Side chain changes in a minibinder against an archaeal KH domain protein

The target is a KH domain-containing protein from a Candidatus Bathyarchaeota archaeon, possibly just one domain of it. Its binding site is mostly helical, a patch of valine, isoleucine and alanine bordered by polar and charged residues.

Target sequence: MERVVNVVREVAYAIVGPNKVKVEHSEGNQTLLITLRAVDRKSAGLLIGKNGRIISAIRVIAQVVGQSVNRTMKVVVEVFTEGNRA

The starting binder is a helical miniprotein of 91 residues: SLRAELRKILGEDVDSLSDEEAGARLFVYAMRKVIEAIRGGESLSDAQARVLGQLSPELKEFLRTFVRAFKDANPESAEELSEVERVLDAQ

Modelled complex:
Amino acid sequence: MERVVNVVREVAYAIVGPNKVKVEHSEGNQTLLITLRAVDRKSAGLLIGKNGRIISAIRVIAQVVGQSVNRTMKVVVEVFTEGNRA
Amino acid sequence: SLRAELRKILGEDVDSLSDEEAGARLFVYAMRKVIEAIRGGESLSDAQARVLGQLSPELKEFLRTFVRAFKDANPESAEELSEVERVLDAQ
């Protein structure tokens, strides 16, 4: 599970920068939830991409890495905005 | 060799990895490059064609085999993976 979170974190950091997103995870039975908490709406928008194409690519990456570690693992990735503060 | 090309591109030892693990790492590498190109202003289709087209024929075939097998096992990702597969087939 750590490898999956690390890969998603590095991809998210490459898109918006490490100061623009907090990466959290929650583990369940055969399920990993990764939450990308963007610092503002612009950063969340970059992570989602036009028509959701970026977040869809991130989800496939996460599932590819997850199944290389555990074939029955299901990985869920969600994007949220922390807020609109400076 | 395939494994030597993978090692050069990925910057890590891949000789001890299964084909599935090595394929996953190549897929992640390629998709990260596509994402970077899109952030740089390229369209999705142009980024996929350029990034995947830069792979050697051996790497393309290896990646295509991986994508096909992964798509069969993961129908919920079929749309995204079919697009990658189409681009590889066109190469």

All structures and binding outcomes here are computed predictions, not measurements. Each round modifies the current lead, meaning the best design so far, and is compared with it.

Round 1 is Ile38→Met, in binder helix 2, and this form is predicted to grip the target more tightly. Both side chains rest against target Ile54, so the contacts offer no clear explanation, though flexible methionine may fit there more comfortably. The variant becomes the current lead.

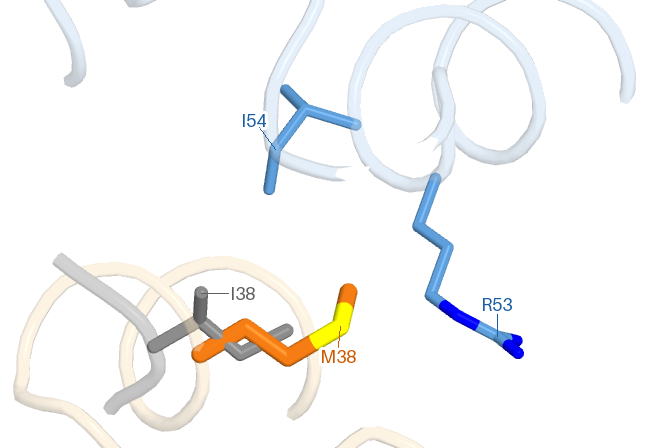
Ile38→Met beside target Arg53 and Ile54, with the old side chain gray, the new one orange and target residues blue. The close-ups each come from a single predicted structure, whose polar contacts are dashed; the description keeps to bonds found in a majority of the models.

Round 2 makes Ala37→Gly, and the modelled interaction suffers badly. Neither residue keeps a contact with the target. Glycine favors helices much less than alanine does, so it may loosen helix 2, which supplies much of the binding face. Ala37 stays.

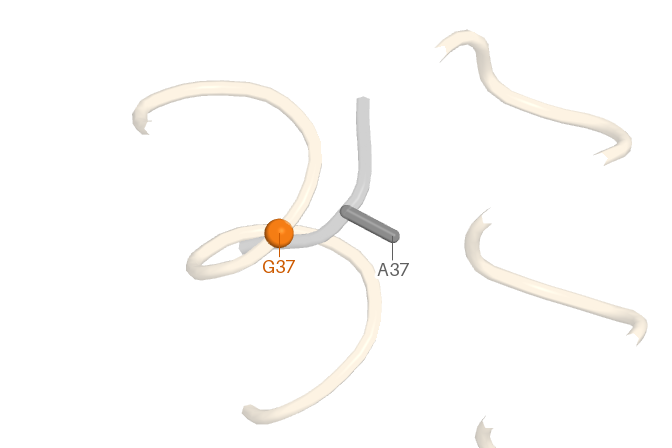
Ala37→Gly, with no target residue close enough to draw.

In round 3's Arg32→Ile variant, the predicted interaction is weakened. Arg32, on helix 2, lies against target Val11 and forms a salt bridge with target Glu10. Isoleucine keeps only the nonpolar contact. The lost charge pair is the likely cost, even though binder Arg39 gains a hydrogen bond to the backbone of target Ala14. The change is dropped.

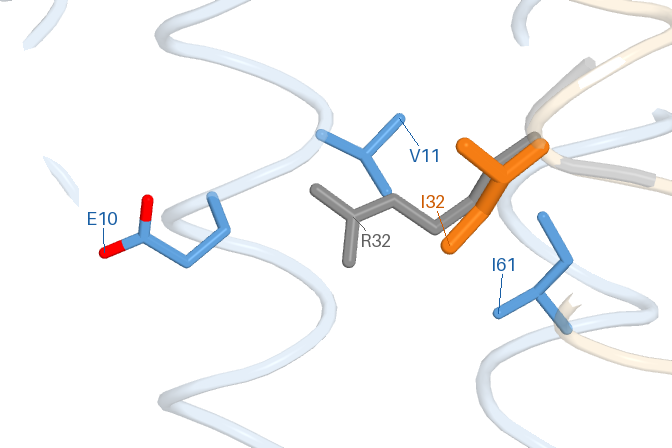
Arg32→Ile with target Glu10, Val11 and Ile61.

With Phe70→Val in round 4, the binder is expected to grip far worse. The ring reaches from helix 4 across target Gln63, Val64 and Gln67. Valine is probably too short to cover that surface, although the variant cannot be placed reliably enough to read its contacts. Phe70 stays.

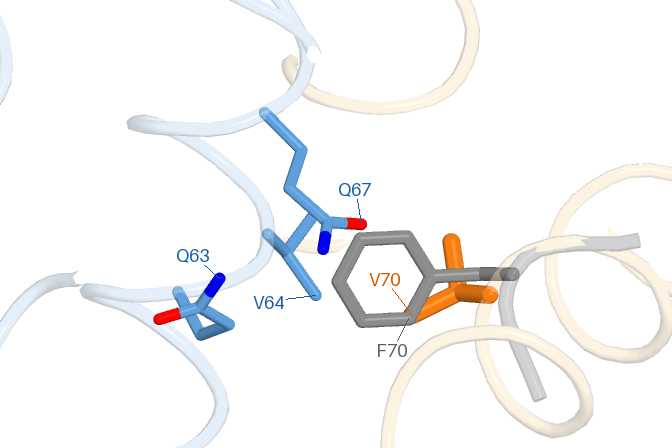
Phe70→Val with target Gln63, Val64 and Gln67.

Round 5 combines Ile35→Val/Leu81→Glu, a form predicted to hold the target much less tightly. In the current lead, Ile35 on helix 2 meets target Ile15 and Ala57, while Leu81 on helix 5 grazes target Val60. The variant has no dependable bound structure. A charge near that nonpolar surface could be costly, but this round cannot separate the two changes, and neither is kept.

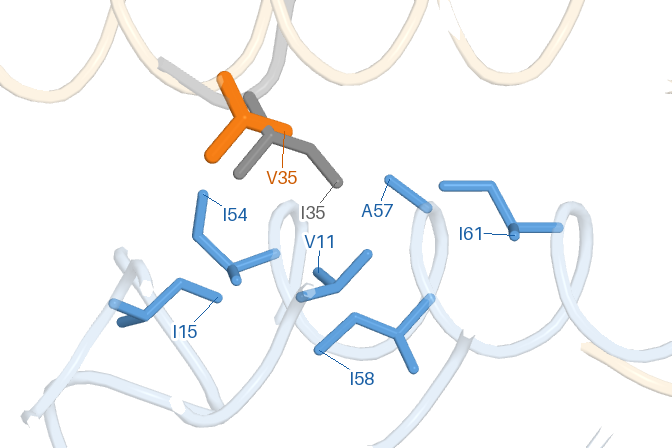
Ile35→Val, overlaid on the earlier design's pose, with target Val11, Ile15, Ile54, Ala57, Ile58 and Ile61.

Round 6 tries Met31→Leu, and the computed interaction suffers greatly. Methionine, on helix 2, sits against target Ile61. Leucine touches both Ile61 and Ala57, while binder Glu80 loses contact with target Val60. These shifts hardly explain so large a loss; perhaps the branched side chain seats the helix differently. Met31 is retained.

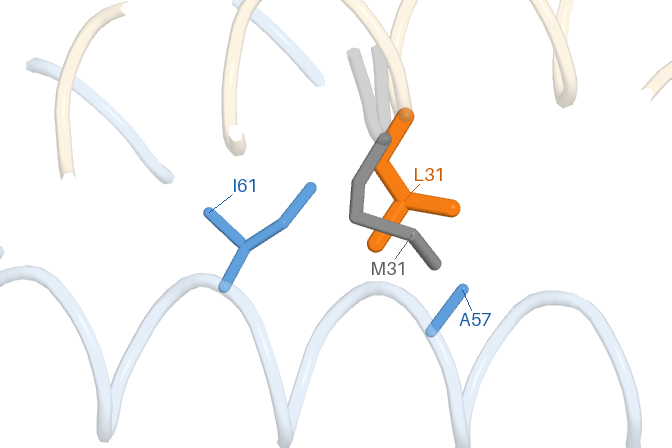
Met31→Leu with target Ala57 and Ile61.

In round 7's Val28→Ile variant, predicted binding is sharply weakened. This helix 2 position trades target Ile61 for Val64 and Val65, and binder Arg39 picks up a hydrogen bond to the backbone of target Ala14. The switch suggests that the space beside Ile61 cannot easily take an extra carbon. Val28 stays.

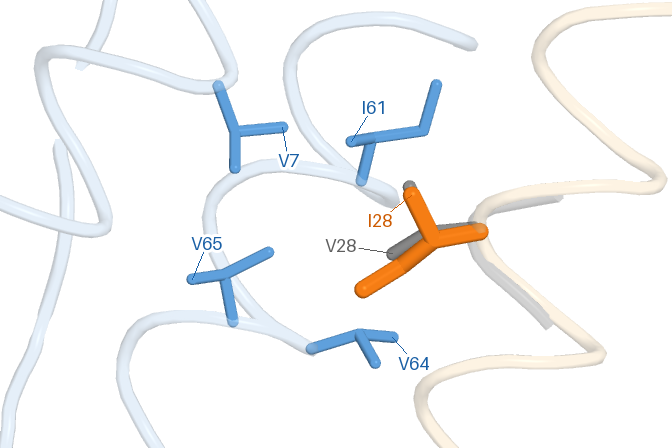
Val28→Ile with target Val7, Ile61, Val64 and Val65.

With Phe27→Lys in round 8, the modelled grip is far worse. Phe27, also on helix 2, covers target Val60 and Val64, and no trustworthy placement emerges for the lysine variant. Those valines offer nothing to compensate for burying a charge, which probably adds to the cost of losing the ring. The change is discarded.

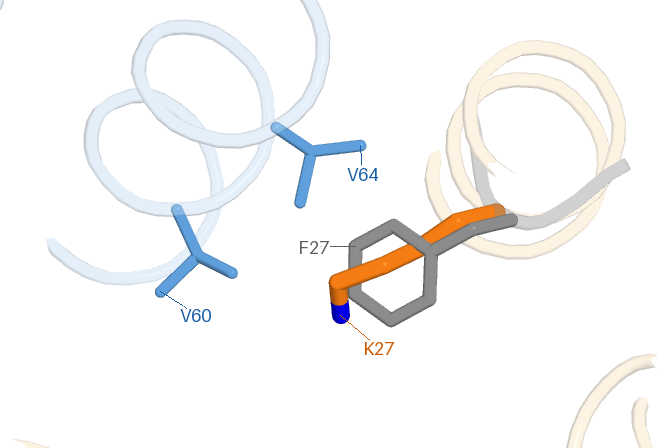
Phe27→Lys, overlaid on the earlier design's pose, with target Val60 and Val64.

Round 9 is Ser77→Phe, and this form is predicted to grip much more tightly. Serine, in the loop before helix 5, has no lasting target contact, whereas phenylalanine lies across target Arg59, Val60 and Gln63. The ring plausibly extends the buried surface outward from the nonpolar patch. Elsewhere, binder Met31 gains contact with target Ala57, binder Met38 reaches target Arg53, and binder Glu80 forms a hydrogen bond with target Ser56. This becomes the current lead.

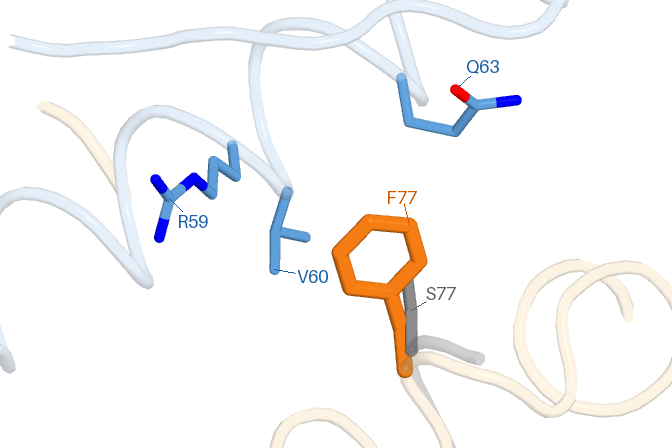
Ser77→Phe with target Arg59, Val60 and Gln63.

Round 10 makes Phe77→Gln, and the predicted interaction suffers. Glutamine still touches target Val60 but gives up Arg59 and Gln63. Taken with the serine result, this suggests that a broad nonpolar face suits the spot better than a polar side chain. Phe77 stays.

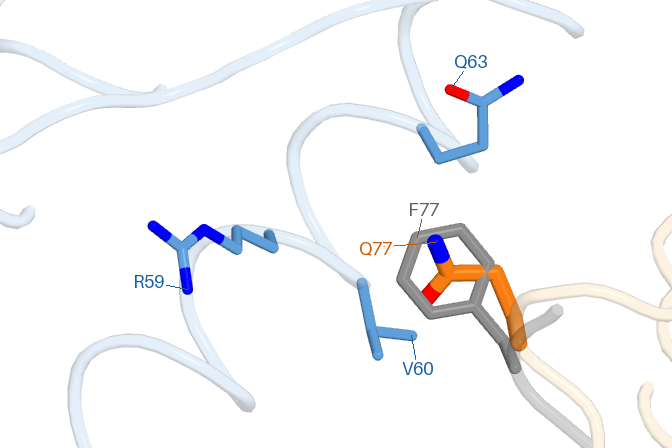
Phe77→Gln with target Arg59, Val60 and Gln63.

In round 11, with Arg3→Tyr in the binder, computed binding is essentially preserved. This helix 1 position has no steady target partner in either form, which fits the lack of effect. The current lead keeps its arginine.

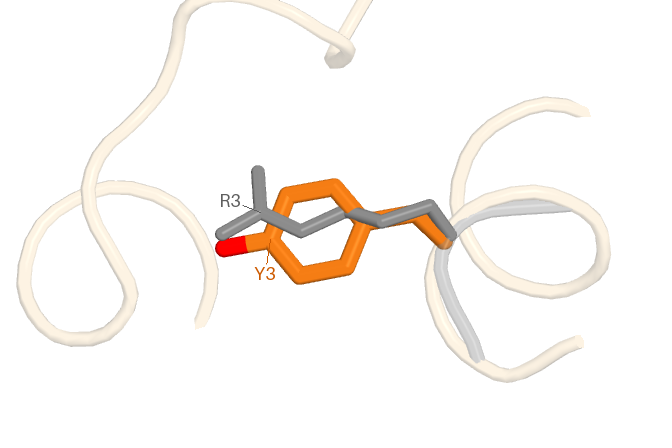
Binder Arg3→Tyr, with no target residue close enough to draw.

With Glu20→Gln/Leu44→Gln in round 12, the binder is expected to grip about the same. Position 20, on helix 2, loses its salt bridge to target Arg71 and only brushes target Gln67. Position 44, on helix 3, stays against target Arg53, while binder Glu80 loses its hydrogen bond to target Ser56. These edge positions seem tolerant, although opposing effects could be cancelling. The pair is not carried forward.

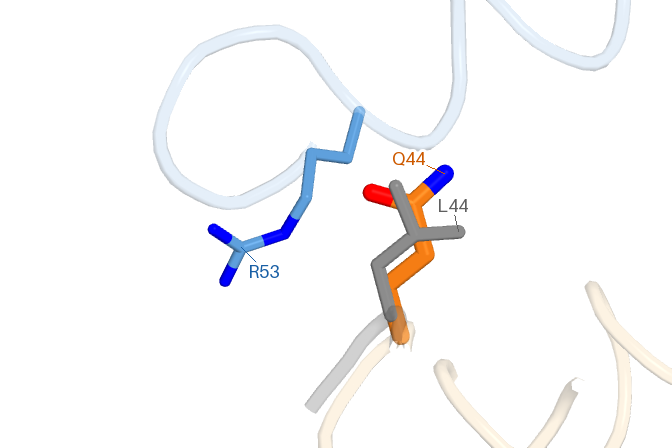
Leu44→Gln with target Arg53.

Round 13 pairs Ile35→Val/Arg39→Ala, and this form has a tighter predicted grip. Both helix 2 positions keep touching target Ile15, but valine no longer reaches target Ile54 or Ala57. Binder Val28 gains target Val64, binder Met31 loses target Ala57, and the hydrogen bonds from binder Asn74 and Glu80 to target Gln63 and Ser56 disappear.

The contacts do not explain the gain, and neither change can take the credit alone. Since Val35 is acceptable here, Leu81→Glu looks the likelier problem in round 5, though the backgrounds differ. Both changes enter the current lead.

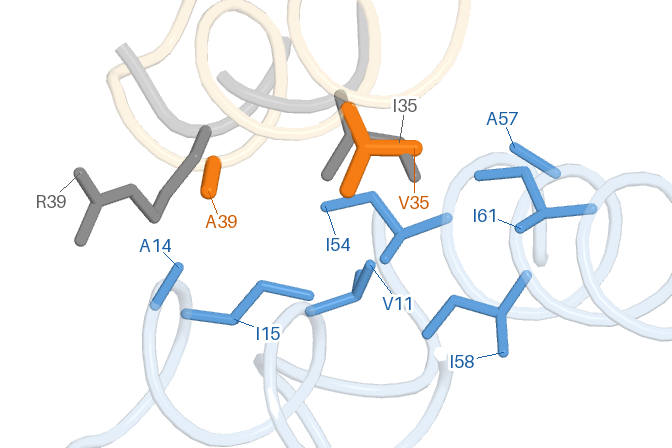
Ile35→Val/Arg39→Ala with target Val11, Ala14, Ile15, Ile54, Ala57, Ile58 and Ile61.

Round 14 tries Phe70→His, and the modelled interaction suffers. Histidine keeps target Val64 but loses Gln63 and Gln67. Helix 2 contacts also rearrange: binder Val28 leaves target Ile61 and Val64 for Val7, while binder Glu20 and Phe27 reach target Ser68 and Ile61, respectively. The smaller, more polar ring apparently covers this surface less well, consistent with the valine result. Phe70 remains.

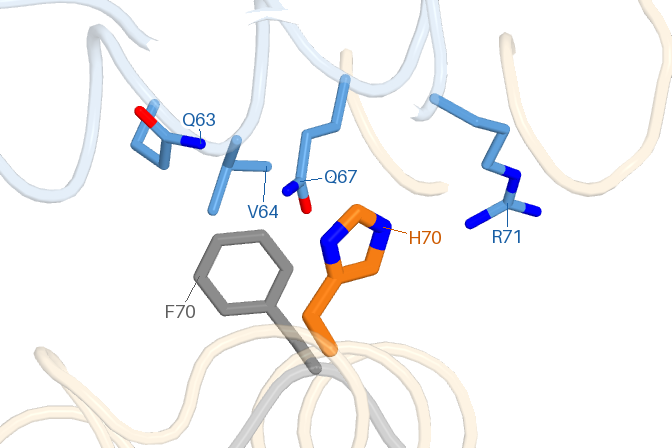
Phe70→His with target Gln63, Val64, Gln67 and Arg71.

In round 15's Arg25→Lys variant, the predicted interaction is about unchanged. Arg25, on helix 2, presses against target Arg3 despite their like charges, while lysine makes no stable contact. Lost packing may offset reduced repulsion, or both may matter little. The current lead stands.

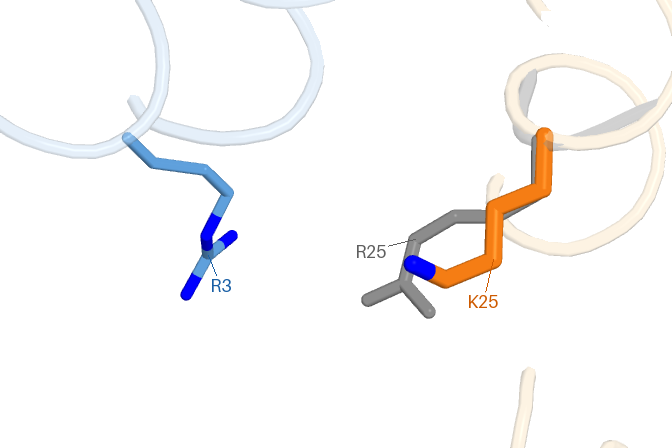
Arg25→Lys with target Arg3.

With Glu20→Arg/Phe70→His in round 16, the computed grip is worse. Arg20 hydrogen bonds to the backbone of target Gln67 and lies against target Arg71, putting like charges where the salt bridge was. His70 only skims Gln67. Binder Asn74 and Glu80 regain their hydrogen bonds to target Gln63 and Ser56, binder Leu81 meets target Val60, and binder Val28 loses target Val64. Histidine alone already lowers predicted binding, so the effect of Arg20 is unclear. Neither is kept.

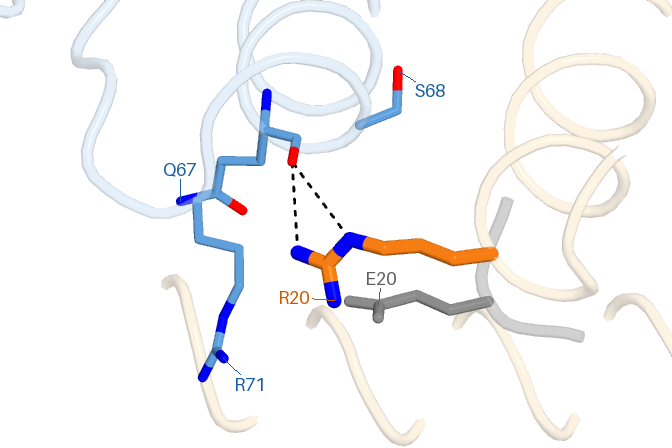
Glu20→Arg with target Gln67, Ser68 and Arg71.

The best design overall comes from round 13. It carries Ile35→Val/Ile38→Met/Arg39→Ala/Ser77→Phe and is predicted to bind far better than the starting binder.

Final sequence: SLRAELRKILGEDVDSLSDEEAGARLFVYAMRKVVEAMAGGESLSDAQARVLGQLSPELKEFLRTFVRAFKDANPEFAEELSEVERVLDAQ

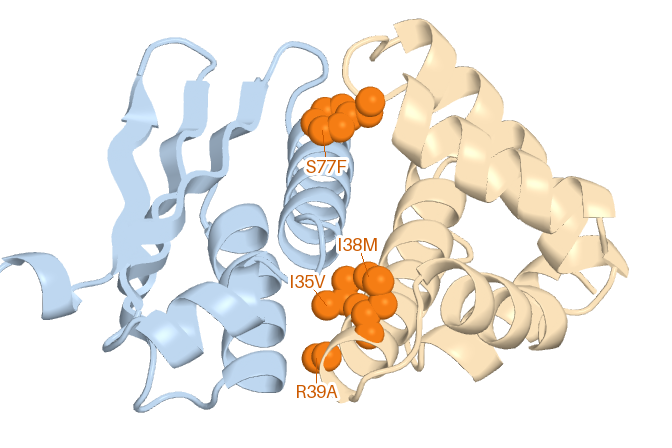
The final complex, with the target pale blue, the binder pale orange and side chains that differ from the start as orange spheres.

For this target, the predictions favor closely fitted nonpolar cover over its Val60, Ile61 and Val64. On the binder, that means phenylalanine at 27 and 70, valine at 28 and methionine at 31, with another phenylalanine at 77 extending toward target Arg59 and Gln63. They also favor binder Met38 against target Ile54, the small pair Val35 and Ala39 beside target Ile15, and Arg32 paired with target Glu10. Binder positions 3 and 25, and possibly 20 and 44, look more forgiving.

The predictions argue against glycine at 37 within helix 2, smaller or polar replacements for the interface phenylalanines, and new charges facing the valine patch. Even conservative nonpolar swaps at 28 and 31 carry large predicted losses, so at the center of this site shape appears to matter as much as hydrophobicity.